Designing an antibody against a cis-CaaD-like tautomerase domain

The target is a tautomerase cis-CaaD-like domain-containing protein from the Terrabacteria group of bacteria. The site combines helices, loops and the chain's amino terminus, and the binder is an antibody Fv with heavy and light chains.

Target sequence: MPYYQFTVPTGGATLQHKREIAAAVTKVHSEVTGAPAAYVHCSFAEVPAGSIFVAGEPVDGPRMVGLIRDGRSAEVRGRLIHGIADAWCGLTGDAKESLAIFLHEVPGANVMEDGVILPESADDPGAVH

Starting design: VH: QVQLVQSGAEVKKPGASVKVSCKASGYIFIVDAINWVRQAPGQGLEWMGLILPKNGLTNYAQKLQGRVTMTTDTSTSTAYMELRSLRSDDTAVYYCARQTEDGLSVYWGQGTLVTVSS VL: DIQMTQSPSSLSASVGDRVTITCKASQNIGYALGWYQQKPGKAPKRLIYSADILQSGVPSRFSGSGSGTEFTLTISNLQPEDFATYYCQQSLGNTWTFGQGTKLEIK

Modelled complex:
């Protein structure tokens, strides 16, 4: 865990840079959280142009939903959002205002990886917080 | 409580191999990463590599590539580090370290002294 | 490979002093920096991760700062138990690199 899901209109620059964006998001996540990069999931869902709406009108900017572990501070979440936006826009040339990033915190109990439900770090009896 | 209990001290000759074990308890072994770090007497910490028990993915320090193998046995919650073609400058305390998947914690084994002498 | 350079290599100070240890990365690592304390005969203990986030249970007299390539550990109101060797560590991606260490001796 985490999981970063991109919804990308056909013909957008994000689709032309998937590998680079996945690598950059992985790097930002590891930089900000200290988590091993090997746990970062990224996916890209292509949608037809005109499939994303804001205020009832179609937009051509992509969206991203990130599922992250709960228990991170607002400052850490801010570093993630800004770091991902900077890396993403830097690769595509898109303006930041054309993108949207939504982070959603999830408890480990709501995540299965490799057939195992994730523990909460706060439930680790050896941890001092 | 989280524990990483390493195998006992070893004395080896140059050219031999050593395999250090690290038995984990108090957490779900496959969830988190295991790093290996060594420290020569009076020297600093040197990262050797990482293994993910969930799938066996490894990443080794470039200087040790070709001489080191890291493995796990998930049925016994045990990580292993094998270093081959030992030299006198491989004399060190070898640590295993659990790095949690979320990055919030690092837990260390007690260390294993490996002495390489003629 | 990312190189981590600490300074100073050793430092003497008195109880109650404020000390500063610096660490430089050979490339931009963002916030991917930890600070470790190691006492003789013991495994290292992480004090700070993500450059400036204090590990739980670590006294508030420890603080970290910096991002990118330059980082600082500050120990205020130095205590006898703070006599140790300190390491910075980059943790970018799936790798670790430690600095050379700073030995802090109490006068």
């Amino acid at each position: 865990m985490p999981y970063y899901q991109f919804t990308v209109p056909t013909g957008g620059a994000t689709l032309q840079h998937k590998r680079e964006i996945a690598a950059a998001v992985t790097k930002v996540h590891s930089e900000v959280t200290g988590a091993p990069a090997a746990y970062v999931h990224c996916s890209f869902a292509e949608v037809p142009a005109g499939s994303i709406f804001v205020a009832g009108e179609p937009v051509d900017g992509p969206r991203m939903v990130g599922l992250i572990r709960d228990g991170r501070s607002a400052e850490v979440r801010g570093r993630l959002i800004h770091g991902i936006a900077d890396a993403w826009c830097g690769l595509t040339g898109d303006a930041k205002e054309s993108l949207a990033i939504f982070l959603h915190e999830v408890p480990g109990a709501n995540v299965m990886e490799d057939g195992v439900i994730l523990p909460e770090s706060a439930d680790d009896p050896g941890a001092v917080h | 409580q989280v524990q990483l209990v390493q195998s006992g001290a070893e004395v080896k000759k140059p050219g031999a191999s050593v395999k250090v074990s690290c038995k984990a308890s108090g957490y779900i072994f496959i969830v988190d990463a295991i790093n290996w770090v060594r420290q020569a007497p009076g020297q600093g910490l040197e990262w050797m590599g990482l293994i993910l028990p969930k799938n066996g993915l490894t990443n080794y320090a470039q200087k040790l590539q070709g001489r080191v193998t890291m493995t796990t046995d998930t049925s016994t919650s045990t990580a292993y580090m094998e270093l081959r073609s030992l030299r006198s400058d491989d004399t060190a305390v070898y640590y295993c370290a659990r790095q949690t998947e979320d990055g919030l914690s690092v837990y260390w084994g007690q260390g294993t002294l490996v002495t390489v002498s003629s | 490979d990312i190189q981590m350079t600490q300074s100073p290599s050793s430092l003497s100070a008195s109880v109650g002093d404020r000390v500063t240890i610096t660490c430089k990365a050979s490339q931009n690592i963002g916030y991917a920096l930890g600070w470790y304390q190691q006492k003789p005969g013991k495994a290292p203990k992480r004090l700070i991760y993500s450059a400036d986030i204090l590990q739980s249970g670590v006294p508030s007299r420890f603080s970290g700062s910096g991002s990118g390539t330059e980082f600082t550990l500050t120990i205020s109101n130095l205590q006898p138990e703070d006599f140790a060797t300190y390491y910075c560590q980059q943790s970018l991606g799936n790798t670790w690199t430690f600095g050379q260490g700073t030995k802090l001796e109490i006068k």

Residues are numbered sequentially along each chain. Those marked heavy or light belong to the antibody, and the rest to the target. All structures and changes in binding here come from computation, not experiment.

What does light I53L, in CDR-L2, do to the starting design?

Prediction: The variant scores about level with it. Both isoleucine and leucine only graze Val76, so the swap changes little, and light Ile53 stays.

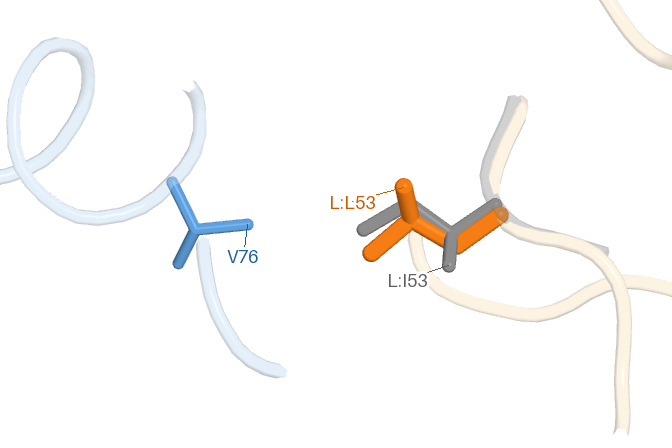
Light I53L beside Val76, with the old side chain gray, the new one orange and target residues blue. Here and below, any dashes link polar atoms that lie close in one sampled model; only those that persist from model to model count as bonds in the text.

How do heavy L104F in CDR-H3 and light N94D in CDR-L3 fare together?

Prediction: The pair scores above the starting design, and both mutations carry forward. Heavy Leu104 hardly reached Arg72 and Ser121, whereas the larger phenylalanine rests against both and Gly71. Light Asp94 keeps asparagine's hydrogen bonds to the Ala37 and Ala38 backbone and shifts its packing from Ala38 to Pro36 and Ala37. Either change may help, although light Gly93 loses its hydrogen bonds.

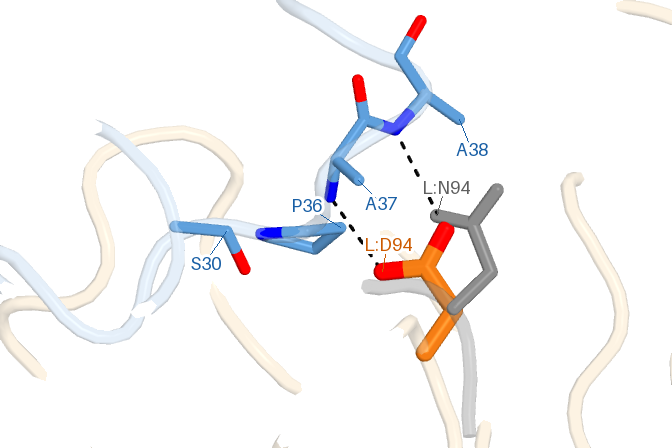
Light N94D with Ser30, Pro36, Ala37 and Ala38.

What follows from light A32H in CDR-L1?

Prediction: It scores below the best design so far. Alanine lay against Glu31 and shared a backbone hydrogen bond with it. Histidine bonds to the Lys27 backbone instead and contacts Ser30 and Glu31, while heavy Gln99 loses its bond to Gly34. The bulkier ring probably disturbs the surrounding fit.

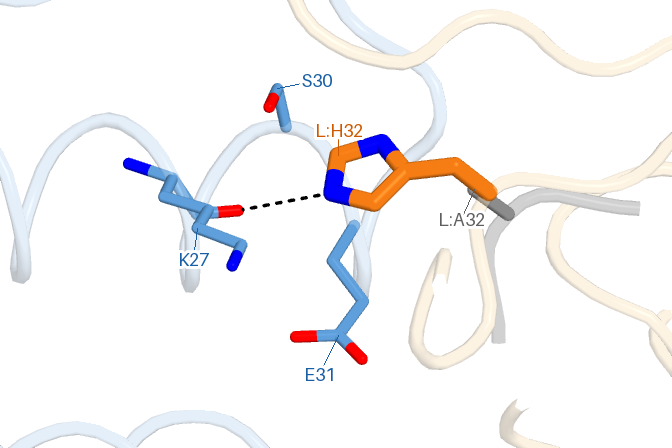
Light A32H with Lys27, Ser30 and Glu31.

What about heavy I28F in CDR-H1 with light S50P in CDR-L2?

Prediction: This variant falls far below the best design so far. Heavy residue 28 moves from Val116 to Pro119. Proline cannot donate serine's hydrogen bond to the Val32 backbone, and its own backbone bonds to Arg79 instead. Heavy Ala33 and Leu52 also let go of Tyr39, suggesting a wider shift that either mutation could cause.

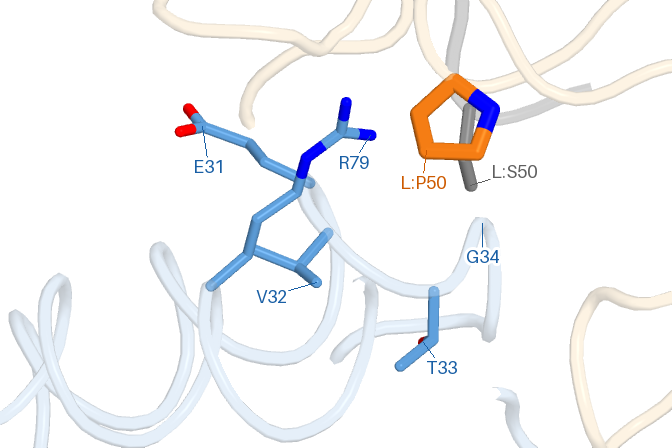
Light S50P with Glu31, Val32, Thr33, Gly34 and Arg79.

How does the antibody respond to heavy D32Y in CDR-H1 plus light I53N?

Prediction: It scores far below the best design so far, and no reliable binding arrangement emerges. Heavy Asp32 had only brushed Tyr39, and light Ile53 had come to rest on Val76. Without a dependable model, the contacts cannot explain the drop.

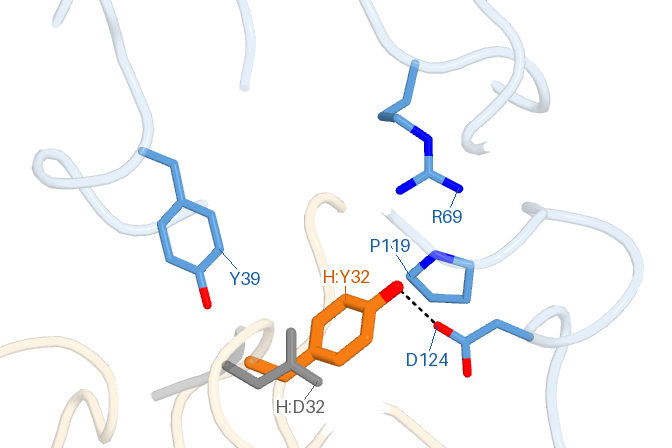
Heavy D32Y with Tyr39, Arg69, Pro119 and Asp124.

What happens when heavy E101D in CDR-H3 joins light D94S?

Prediction: The result is far below the best design so far. Like glutamate, the shorter heavy Asp101 contacts Tyr39, pairs with Arg69 and sits near the like-charged Glu113. Light Ser94, however, gives up the bonds to the Ala37 and Ala38 backbone, and heavy Leu52 leaves Tyr39. These losses plausibly contribute.

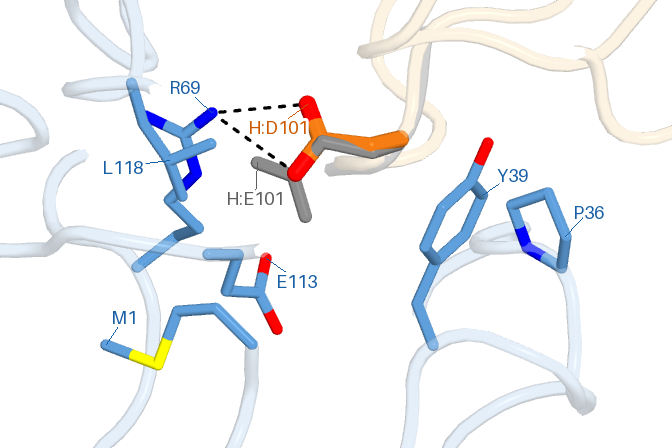
Heavy E101D with Tyr39, Arg69 and Glu113.

How do light G30F and Y31L, neighbors in CDR-L1, compare?

Prediction: They score below the best design so far. Phenylalanine covers Lys27 and Glu31, where glycine made almost no contact. Leucine turns to Glu31, abandoning tyrosine's packing on Val32 and Arg79, and heavy Gln99 loses its Gly34 bond. The new contacts apparently fail to repay the old.

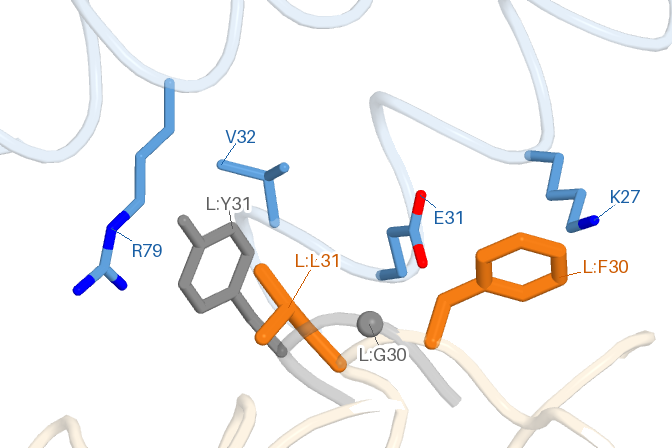
Light Y31L and G30F with Lys27, Glu31, Val32 and Arg79.

And light G30D with Y31F, at the same positions?

Prediction: This pair also scores below the best design so far. Aspartate brings a negative charge next to Glu31, which may repel it. Phenylalanine retains tyrosine's contact with Arg79 but misses Val32. Both substitutions at light position 31 thus lose Val32, though neither is tested alone.

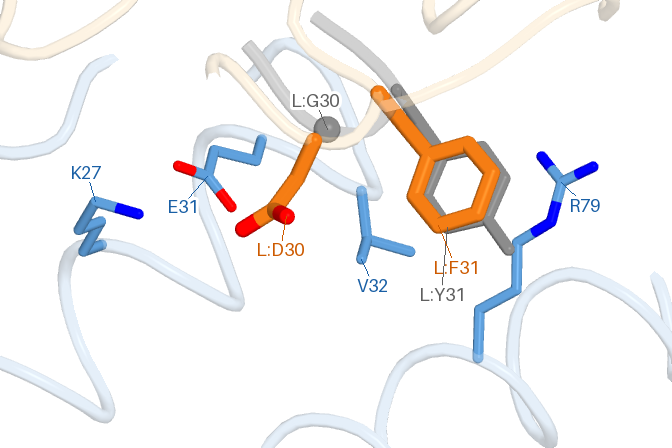
Light Y31F and G30D with Lys27, Glu31, Val32 and Arg79.

What comes of combining heavy I30P in CDR-H1 with light A32H?

Prediction: The variant lands far below the best design so far. Histidine again replaces alanine's backbone pairing with side-chain contacts along Lys27, Ser30 and Glu31, and the heavy Gln99 bond again disappears. Proline scarcely reaches Val116, where isoleucine packed, and heavy Ile28 loses it too. The drop exceeds that of light A32H alone, suggesting this hydrophobic contact matters.

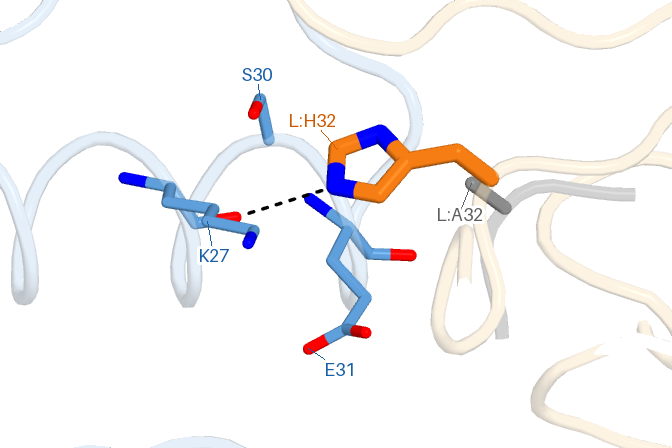
Light A32H with Lys27, Ser30 and Glu31.

What does light D94S do by itself?

Prediction: It scores below the best design so far. The shorter serine just skims Ala37, losing aspartate's Pro36 contact and its bonds to the Ala37 and Ala38 backbone, which probably explains the decline. The earlier pairing with heavy E101D fell further, so that mutation likely added its own cost.

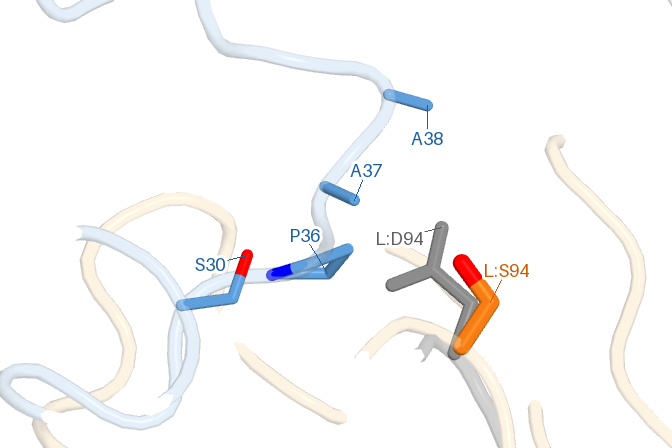
Light D94S with Ser30, Pro36, Ala37 and Ala38.

Where does heavy E101K with light D94W stand?

Prediction: It stands far below the best design so far. Lysine switches the salt bridge from Arg69 to Glu113, keeps Tyr39 and reaches Leu118. Tryptophan leans on Ala38 without aspartate's hydrogen bonds, while heavy Val31 and Lys54 lose hold of Tyr39. Given the serine result, light position 94 is a likely culprit, and lysine's own effect remains unknown.

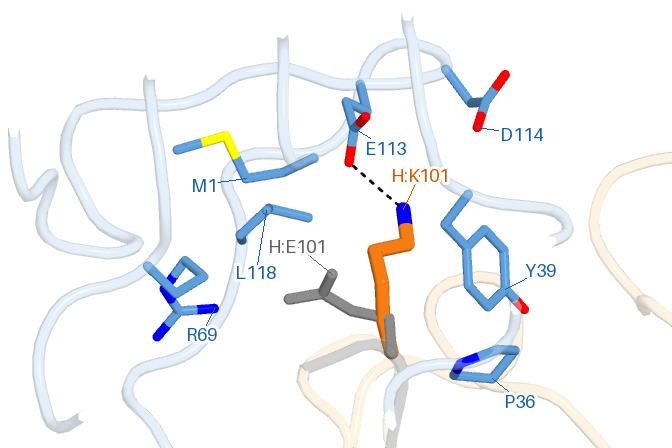
Heavy E101K with Tyr39, Arg69, Glu113 and Leu118.

What is the effect of heavy D32N with light D52I in CDR-L2?

Prediction: Together they score below the best design so far. Heavy residue 32 goes from a glancing contact to a backbone hydrogen bond with Tyr39. Isoleucine removes a negative charge near Glu75 but reduces the Arg79 salt bridge to simple packing. That lost charge pair may outweigh the gains.

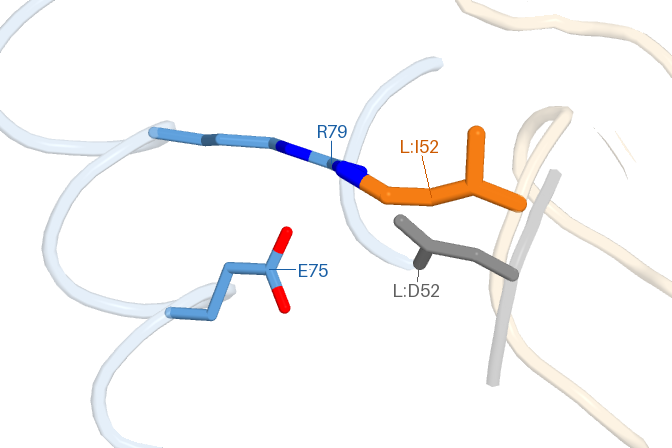
Light D52I with Glu75 and Arg79.

How does heavy G103N in CDR-H3 fare?

Prediction: It scores above the best design so far and is carried forward. Glycine made little contact with Thr33, Gly34 and Ala35. Asparagine fits against the latter two and hydrogen-bonds to the Thr33 backbone, suggesting that an amide suits this exposed main chain. Light Tyr31 and Ser91 gain bonds to Glu31 and Gly34, and light Ser50 moves its bond from Val32 to Thr33. Light Ile53 loosens from Val76.

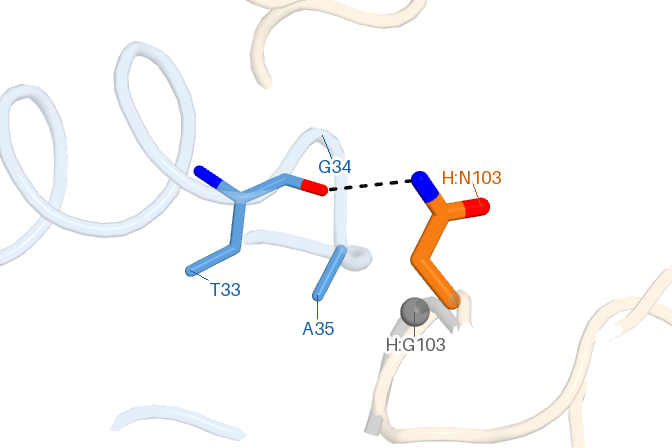
Heavy G103N with Thr33, Gly34 and Ala35.

What does light I53R change?

Prediction: The variant scores about the same as the best design so far and is not kept. Isoleucine was barely in reach of Val76, while arginine packs against it and forms a salt bridge with Glu75. The contacts do not explain why this brings no gain.

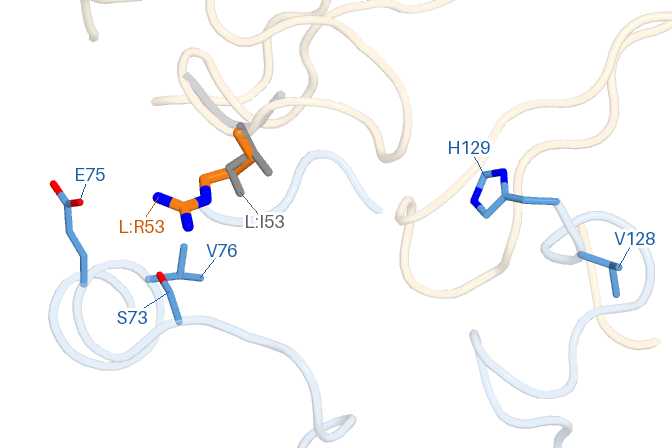
Light I53R with Ser73, Glu75 and Val76.

What results from heavy L52I in CDR-H2 with heavy E101R?

Prediction: This pair scores above the best design so far, and both mutations are kept. Isoleucine adds Ala38 to leucine's Tyr39 contact. Arginine stays on Tyr39, reaches Leu118 and exchanges the Arg69 salt bridge for one with Glu113, formerly a like-charged neighbor. Lysine made similar contacts in a variant that fell far, but with different companion mutations, so the charge reversal cannot be credited alone.

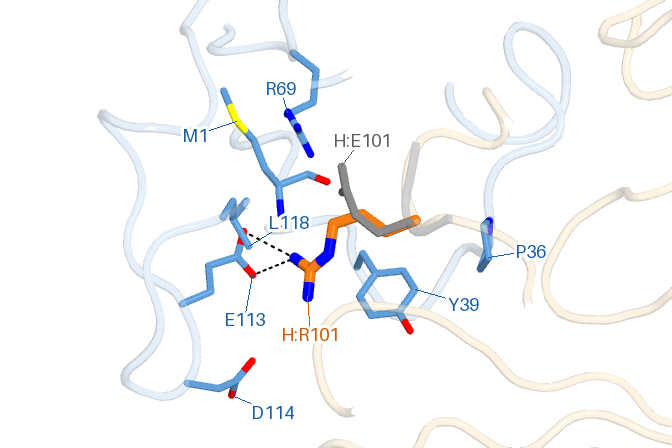
Heavy E101R with Tyr39, Arg69, Glu113 and Leu118.

How do heavy D102Q and N103I, adjacent in CDR-H3, perform?

Prediction: They score far below the best design so far. Glutamine hydrogen-bonds to Met1 and Arg72 but lacks the charge for aspartate's salt bridge with Arg69. Isoleucine still covers Gly34 and Ala35, yet cannot make asparagine's bonds to the Thr33 and Gly34 backbone. Either polar loss could be responsible.

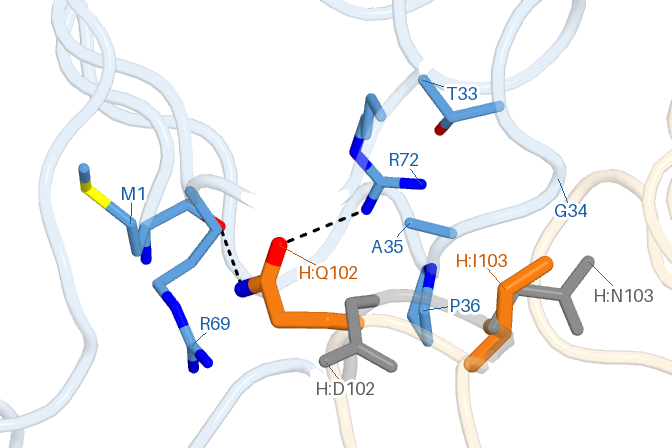
Heavy N103I and D102Q with Met1, Thr33, Gly34, Ala35, Arg69 and Arg72.

What do heavy D32K and D102S do together?

Prediction: The variant scores far below the best design so far, with no trustworthy placement on the target. Heavy Asp32 had a backbone bond to Tyr39, and heavy Asp102 engaged Arg69 and Arg72. Removing both negative charges may be costly, but there are no new contacts to judge from.

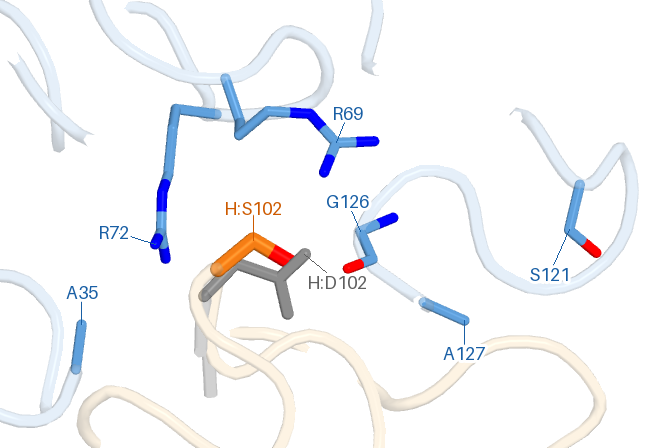
Heavy D102S with Arg69, Arg72 and Ser121.

The best design overall carries heavy L52I, E101R, G103N and L104F with light N94D. It scores far above the start, and its interface is modelled with confidence.

Final design: VH: QVQLVQSGAEVKKPGASVKVSCKASGYIFIVDAINWVRQAPGQGLEWMGLIIPKNGLTNYAQKLQGRVTMTTDTSTSTAYMELRSLRSDDTAVYYCARQTRDNFSVYWGQGTLVTVSS VL: DIQMTQSPSSLSASVGDRVTITCKASQNIGYALGWYQQKPGKAPKRLIYSADILQSGVPSRFSGSGSGTEFTLTISNLQPEDFATYYCQQSLGDTWTFGQGTKLEIK

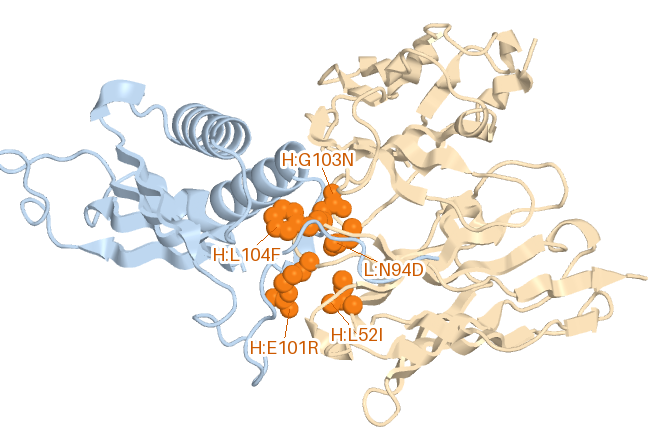
The final complex, with the target pale blue, the binder pale orange and side chains that differ from the start as orange spheres.

For this target, the predictions favor polar side chains that bond to the backbone from Thr33 to Ala38. Asparagine at heavy 103 and aspartate at light 94 have the most direct support. Evidence from paired mutations suggests a largely CDR-H3 core, with arginine at heavy 101 facing Glu113, aspartate at heavy 102 facing Arg69 and phenylalanine at heavy 104 against Gly71, Arg72 and Ser121. Around it, the favored design has isoleucines at heavy 28 and 30 on Val116 and at heavy 52 on Ala38 and Tyr39, with light Tyr31 and Asp52 meeting Arg79 and a small alanine at light 32. Light 53 tolerates leucine or arginine without benefit.

The predictions argue against histidine at light 32 and serine at light 94. Less conclusively, they disfavor proline at heavy 30 or light 50, large residues at heavy 32, an acid beside Glu31 and trading hydrogen bonds or salt bridges for packing alone.